# Editing a minibinder against a surface-adhesin protein E-like domain

The target is a surface-adhesin protein E-like domain-containing protein from Nitrosomonadaceae.

Target sequence: MYRIILMALLTGISSHSMAELVEIGSDKSITIYADPATIQRIGSKVIMSEMGDFKSTNATGGKSFLSMRKQQEYECKDKQMRTLRINLYSGNMGRGELVHTDHQSRNWEPVSPGSYGDFLWRTACKKP

Starting binder sequence: MAKYSAELEDGWKLVVTLSDKDENGRYKKAKASVYDANNVLQKEEEVPIMHFTGYQWIPASWKNKDGEEKSAGILVAPGDDSEDEEQ

Computed backbone of the complex, before any changes:
């Protein structure tokens, strides 16, 4: 009886830890989450994915989407960021169909103070 | 100038008109027009263009027939004039 109870508790604990995303911010249109489990550090640069979860339907190329997953690269020595990959999903939180994908890396851009990008950069680069 | 549309709830329609394209292929002005199911214009206003990573996102909001606030957006991919322009 004791072993069965412990196994049930451990199973329940595992279920409660499925979501490792960290909410960065939210407004009327979108909630942005960082995904720290995806962090890869290469010198002064950090790759980290994020999830943008829309509160209403958006359209691109005639297809509807409700969430966006971006793979970002951050430069920690010179507050810069760029997108490496964008995926758009028909459902919330990366669920449903992949309706758009873009693998083309973008140029480095300055991180705007107080933006979602700023909070994401601070998360990736471990800055307050 | 380019136009993009999205179908909304209850047969309503969002049309976004982009203008003032710069040399980098970015539009500077956006107008959002919301039509009801009978193609009657319900709201039209100049709206901000949100920029990120070369994409342009044009959010719009309106009140539906019951007075509830609704929103939607159109996302325009970077640098693709033929794909981004609706005639």
């Amino acid at each position: 009886m004791y072993r069965i109870i412990l196994m049930a508790l451990l199973t329940g604990i595992s279920s409660h830890s499925m979501a490792e995303l960290v909410e960065i911010g939210s407004d009327k249109s979108i909630t942005i989450y960082a995904d720290p489990a995806t962090i890869q550090r290469i010198g002064s640069k950090v790759i980290m994915s994020e999830m943008g979860d829309f509160k209403s339907t958006n359209a691109t190329g005639g297809k509807s989407f409700l969430s966006m997953r971006k793979q970002q690269e951050y430069e920690c020595k010179d507050k810069q960021m760029r997108t490496l990959r964008i995926n758009l999903y028909s459902g919330n939180m990366g669920r449903g169909e992949l309706v758009h994908t873009d693998h083309q890396s973008r140029n480095w851009e300055p991180v705007s103070p107080g933006s979602y990008g700023d909070f994401l950069w601070r998360t990736a680069c471990k800055k307050p | 100038m380019a136009k993009y549309s999205a179908e909304l709830e209850d047969g309503w329609k969002l049309v976004v008109t982009l203008s003032d394209k710069d040399e980098n292929g970015r539009y500077k002005k956006a107008k959002a027009s919301v039509y009801d199911a009978n193609n009657v214009l319900q709201k039209e206003e100049e709206v901000p263009i949100m920029h990120f990573t070369g994409y342009q996102w044009i959010p719009a909001s309106w009140k539906n027939k019951d007075g509830e606030e609704k929103s939607a957006g159109i996302l325009v991919a970077p640098g693709d004039d033929s794909e981004d322009e609706e005639q």

Every structure and binding effect described here is computed, not measured.

## The binder's Tyr55, Trp57 and Gly73

The first step changes the binder's tyrosine 55 to histidine, which is predicted to hurt binding severely. From its strand, Tyr55 packs against the target's Ile86 and Asp102 and hydrogen-bonds to His100 and Asp102. The variant yields no reliable model of the complex. Histidine's shorter side chain probably cannot supply both the packing and the reach of tyrosine's hydroxyl. The starting sequence remains the working design.

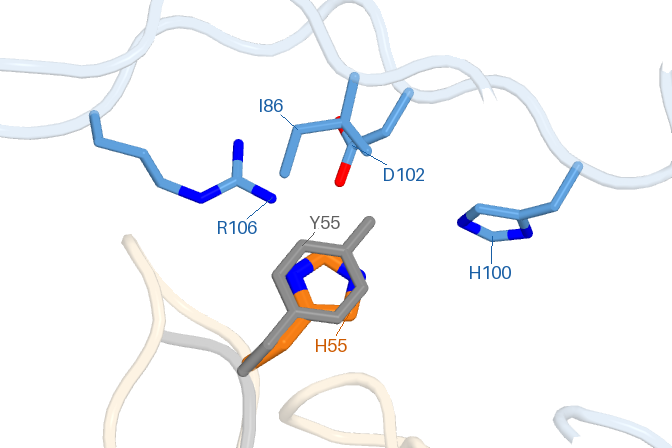
Tyrosine 55 to histidine, overlaid on the earlier pose, with the old side chain gray, the new one orange and the target's Ile86, His100, Asp102 and Arg106 blue. These views use one predicted model apiece and draw its polar contacts as dashes; the description keeps to bonds found in a majority of the models.

Relative to the working design, changing phenylalanine 52 to valine and tryptophan 57 to serine hardly alters the predicted association. Both sit on strands. Phe52 rests on the target's Met68, whereas valine only grazes Lys70 and Met81. Ser57 keeps tryptophan's contact with the target's Phe54 and hydrogen bond to Asn58, but loses Ser29. The binder shifts, and its Tyr55 trades the target's His100 for Arg106. Such rearrangements may offset the lost bulk. Neither edit is kept.

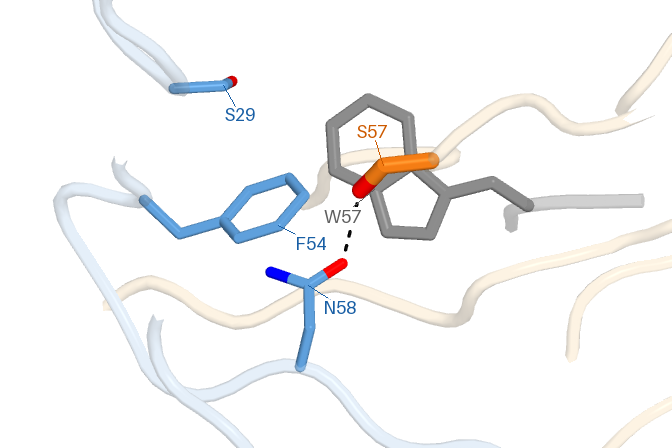
Tryptophan 57 to serine, beside the target's Ser29, Phe54 and Asn58.

Changing tryptophan 57 to leucine is expected to lower affinity. The model no longer places the binder with confidence. Leucine is hydrophobic but, unlike tryptophan or serine, its side chain cannot hydrogen-bond to the target's Asn58, which may contribute. Trp57 stays.

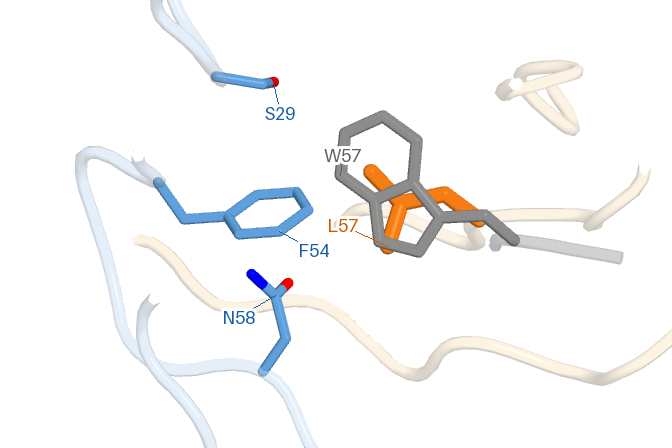
Tryptophan 57 to leucine, beside the target's Ser29, Phe54 and Asn58.

Carrying glycine 73 to valine, the binder is greatly impaired in predicted binding. Gly73 lies in a strand that pairs backbone to backbone with the target's Thr57 and Ala59, and it also hydrogen-bonds to Asn58. No dependable pose emerges with valine, whose branched side chain plausibly obstructs this close approach. Glycine is retained.

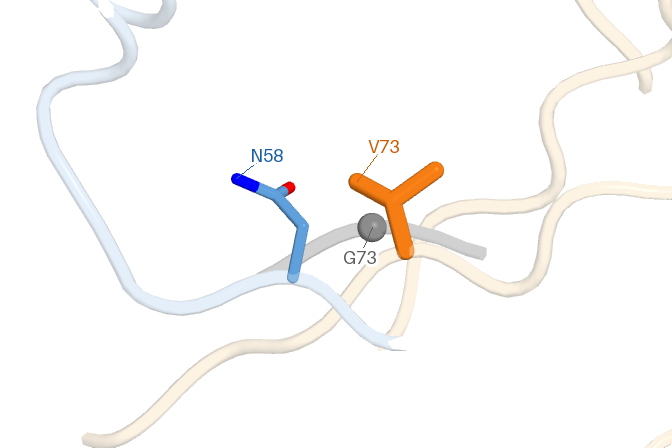
Glycine 73 to valine, next to the target's Asn58.

## The binder's first strand and the loop at position 53

Following the edit of alanine 6 to methionine, the target is predicted to be bound far better than by the working design. Ala6, on the binder's first strand, only brushes the target's Ala59, while methionine packs against both Asn58 and Ala59. Its long, flexible side chain appears to bridge a gap that a methyl group leaves open, outweighing lost packing between the binder's Thr53 and the target's Thr83. Met6 enters the working design.

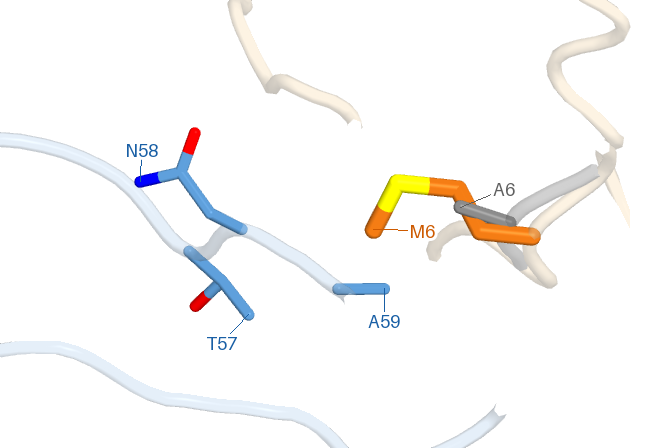
Alanine 6 to methionine, with the target's Thr57, Asn58 and Ala59.

The next step takes methionine 6 to isoleucine, which sharply hurts computed binding. Isoleucine still packs on the target's Ala59 but loses Asn58. The two side chains are similar in size and both hydrophobic, so methionine's unbranched reach is the likely difference. Met6 stays.

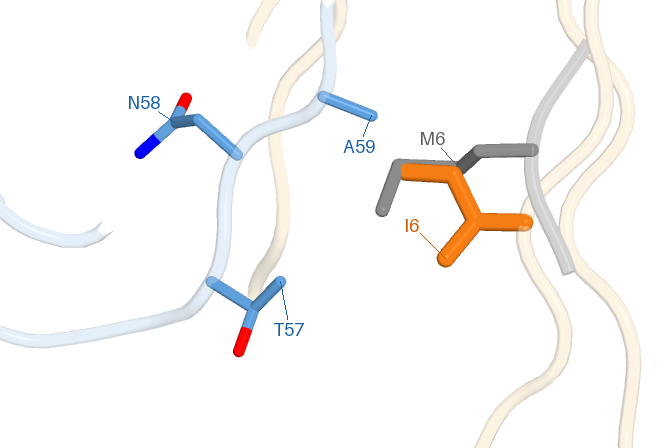
Methionine 6 to isoleucine, with the target's Thr57, Asn58 and Ala59.

Compared with the working design, threonine 53 to serine strengthens the modelled association. This loop residue keeps its backbone hydrogen bond to the target's Arg106, and as serine it also hydrogen-bonds to Lys70 and Thr83 and packs against Thr83. Removing threonine's methyl group may free the hydroxyl to turn toward these polar partners. Ser53 is carried forward.

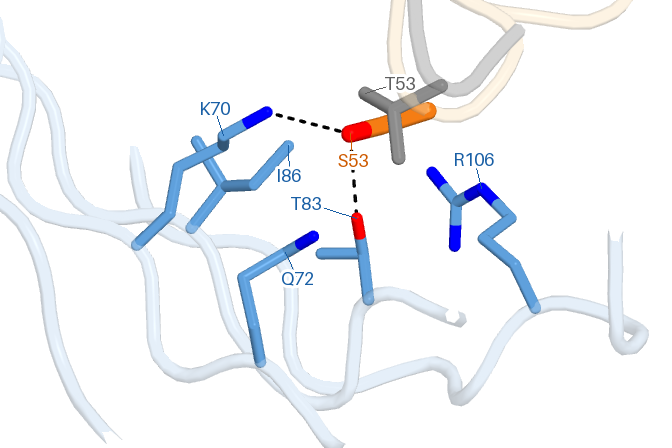
Threonine 53 to serine, among the target's Lys70, Gln72, Thr83, Ile86 and Arg106.

## Around the target's Ser56 and Met68

Changing glycine 73 to tyrosine is expected to reduce affinity. The ring packs on the target's Asn58, and the backbone keeps its bonds to Asn58 and Ala59 but loses Thr57. The binder's Trp57 gives up the target's Ser29 and Asn58 for Phe65 and Met68, and its Ser71 loses a hydrogen bond to Ser56. Together with the valine result, this suggests that there is little room for a side chain here. Gly73 remains.

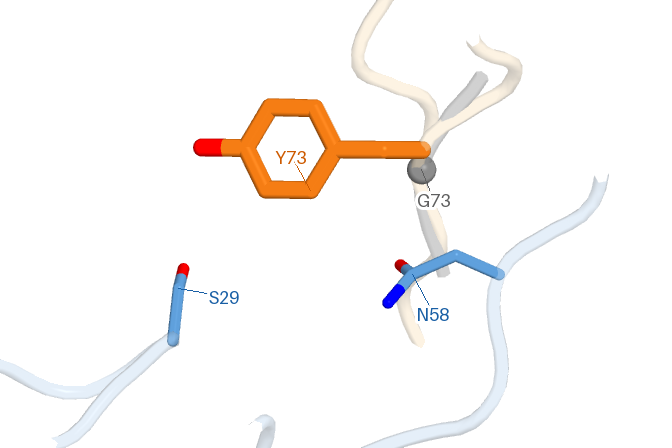
Glycine 73 to tyrosine, near the target's Ser29 and Asn58.

With serine 71 changed to threonine, the binder is essentially unchanged in predicted binding. Either loop residue hydrogen-bonds to the target's Ser56 through both backbone and side chain, as their shared hydroxyl allows. A new contact between the binder's Trp57 and the target's Ile30 brings no evident benefit, and Ser71 stays.

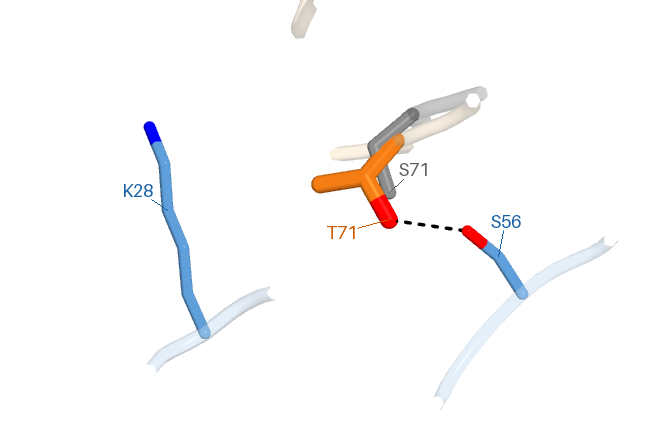
Serine 71 to threonine, near the target's Lys28 and Ser56.

After phenylalanine 52 to methionine and alanine 72 to proline, the target is expected to be bound better than by the working design. Met52 packs on the target's Met68 as phenylalanine does, and Pro72, like alanine, only skims Ser56, Thr57 and Asn58. The visible change is at the binder's Ser71, whose side chain leaves the target's Ser56 to hydrogen-bond with the backbone of Lys28 and pack on Ser29. Proline may stiffen this loop in a useful shape, but neither edit can be credited alone. Both join the working design.

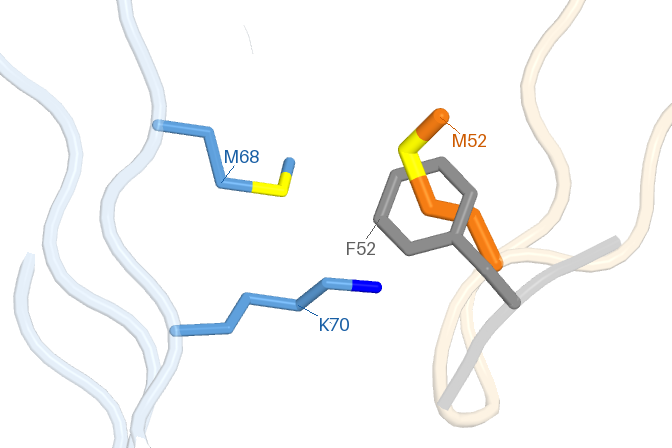
Phenylalanine 52 to methionine, with the target's Met68 and Lys70.

The following step turns the binder's lysine 70 to glutamate, which neither helps nor hurts predicted binding. Both side chains make only glancing contact with the target's Ser56, so charge at this strand position seems to matter little. The lysine is kept.

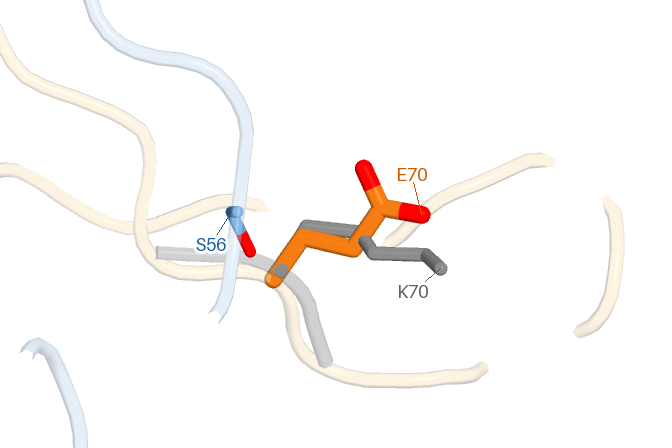
The binder's lysine 70 to glutamate, near the target's Ser56.

Relative to the working design, methionine 52 to leucine does not appreciably alter the modelled association. Leucine also packs on the target's Met68, suggesting that either hydrophobic shape will serve. The binder's Leu75 loses contact with the target's Leu88 at no apparent cost. Met52 stays.

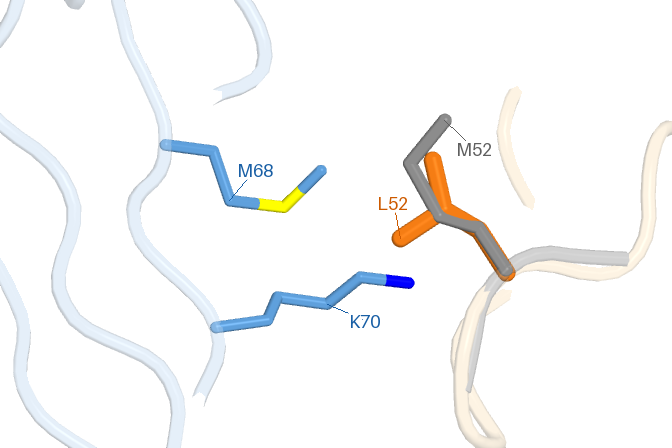
Methionine 52 to leucine, with the target's Met68 and Lys70.

Changing tryptophan 62 to tyrosine is expected to leave affinity intact. Neither ring makes lasting contact with the target from this strand. Elsewhere, the binder's Ser71 regains its side-chain bond to the target's Ser56, while Leu75 again loses the target's Leu88. The edit is not adopted.

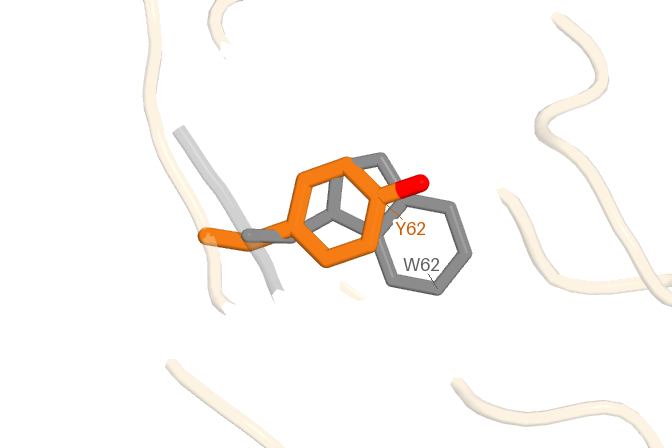
Tryptophan 62 to tyrosine, with no target residue near enough to draw.

## The target's Ser29, Phe54 and residues 57 to 60

Carrying tryptophan 57 to glutamine, the binder is impaired in computed binding. Glutamine preserves the hydrogen bond to the target's Asn58 but not the packing on Ser29 and Phe54. The binder's Ser71, Gly73 and Leu75 also lose contacts with the target's Lys28, Asn58 and Leu88, respectively. Position 57 seems to need both packing and a hydrogen bond, a combination that serine retains alongside Val52 and that leucine and glutamine do not. Trp57 stays.

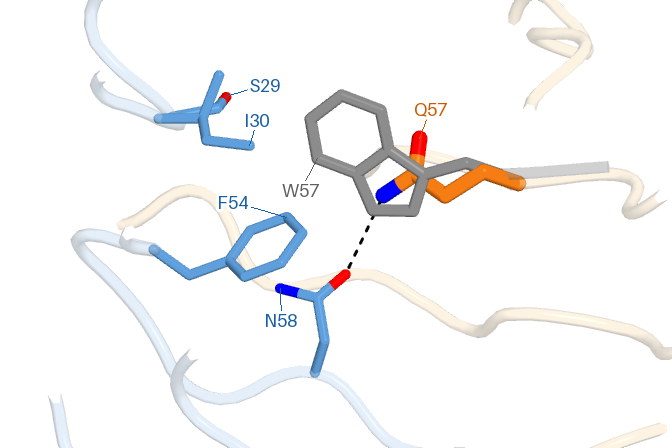
Tryptophan 57 to glutamine, beside the target's Ser29, Ile30, Phe54 and Asn58.

Following glutamate 69 to alanine and serine 71 to alanine, the target is predicted to be bound about as well as by the working design. Strand position 69 has no persistent target contact in either form. Ala71 cannot hydrogen-bond to the target's Lys28 as serine does, but it packs on Lys28 and Ser29 and keeps the backbone bond to Ser56. The hydroxyl therefore looks dispensable. Neither edit is carried forward.

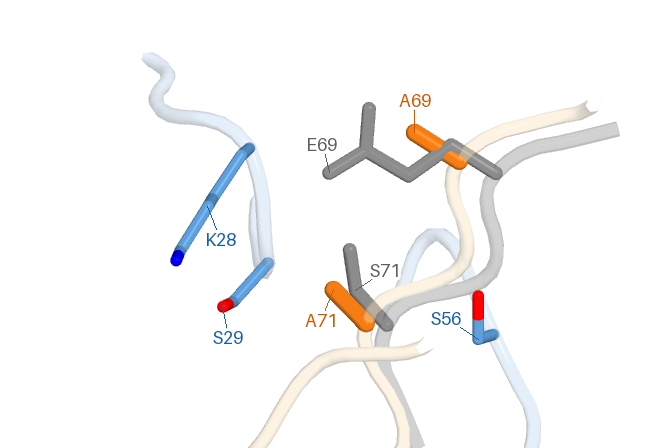
Serine 71 to alanine and glutamate 69 to alanine, with the target's Lys28, Ser29 and Ser56.

Another step changes leucine 75 to histidine, which badly hurts predicted binding. Leu75 continues the strand pairing, with backbone bonds to the target's Ala59 and Thr60, while its side chain packs on Phe65. The variant's position on the target is uncertain. A polar ring is probably a poor fit for this hydrophobic patch, and leucine is retained.

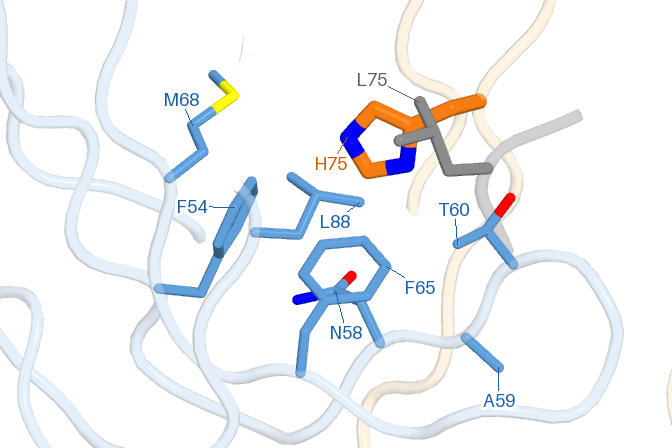
Leucine 75 to histidine, among the target's Phe54, Asn58, Ala59, Thr60, Phe65, Met68 and Leu88.

Against the working design, methionine 6 to valine together with proline 72 to alanine greatly weakens the modelled association. Met6 by now packs along the target's Thr57, Asn58 and Ala59, whereas valine reaches only Ala59. With alanine beside it, the binder's Ser71 leaves the target's Lys28 and Ser29 for Ser56, and Gly73 swaps its bond to Asn58 for one to Thr57. The isoleucine result makes position 6 a likely cause, though this step cannot separate the edits. Both are dropped.

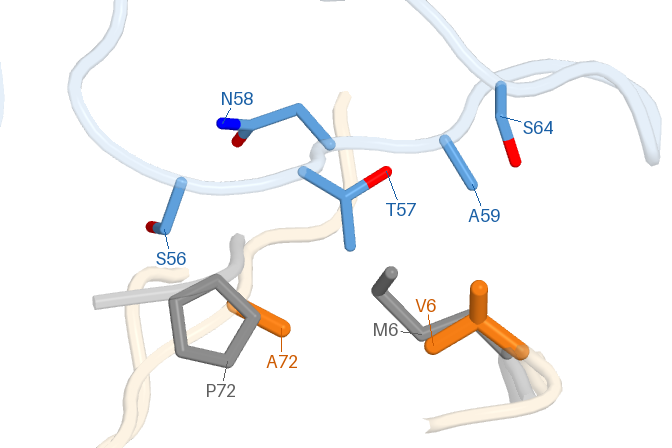
Methionine 6 to valine and proline 72 to alanine, with the target's Ser56, Thr57, Asn58, Ala59 and Ser64.

## The whole interface

The best design carries Met6, Met52, Ser53 and Pro72. It is predicted to bind far better than the starting design, and its interface is modelled with confidence.

Final binder sequence: MAKYSMELEDGWKLVVTLSDKDENGRYKKAKASVYDANNVLQKEEEVPIMHMSGYQWIPASWKNKDGEEKSPGILVAPGDDSEDEEQ

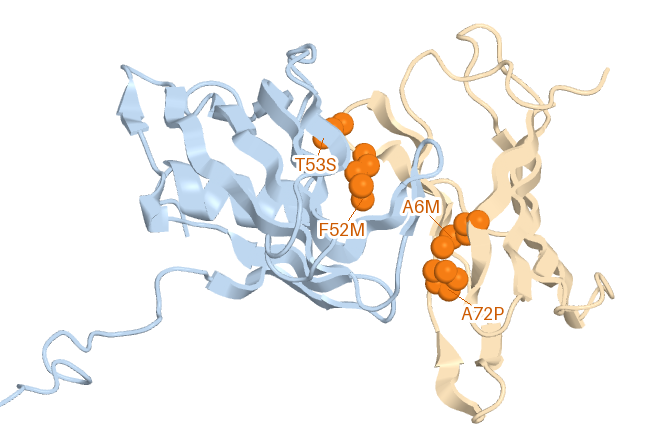
The final complex, with the target pale blue, the binder pale orange and side chains that differ from the start as orange spheres.

The predictions favor a binder strand that pairs closely with the target around Asn58 to Thr60, with glycine at 73 and a hydrophobic leucine at 75 against the target's Phe65 and Leu88. A long, unbranched methionine at binder position 6 covers the target's Thr57 to Ala59. Tyr55 supplies a ring and hydroxyl for the target's Ile86, His100 and Asp102, while Trp57 combines packing on Phe54 with a hydrogen bond to Asn58. A small serine at 53 suits the target's Lys70 and Thr83, and the unedited His51 hydrogen-bonds to the target's Glu109.

Methionine and leucine serve equally at binder position 52, against the target's Met68, and Pro72 is favored as part of a pair with Met52. Binder positions 62, 69, 70 and 71 tolerate the edits tried. The predictions argue against branching near the backbone at 6, added bulk at 73, histidine at 55 or 75, and a side chain at 57 that offers only packing or only a hydrogen bond.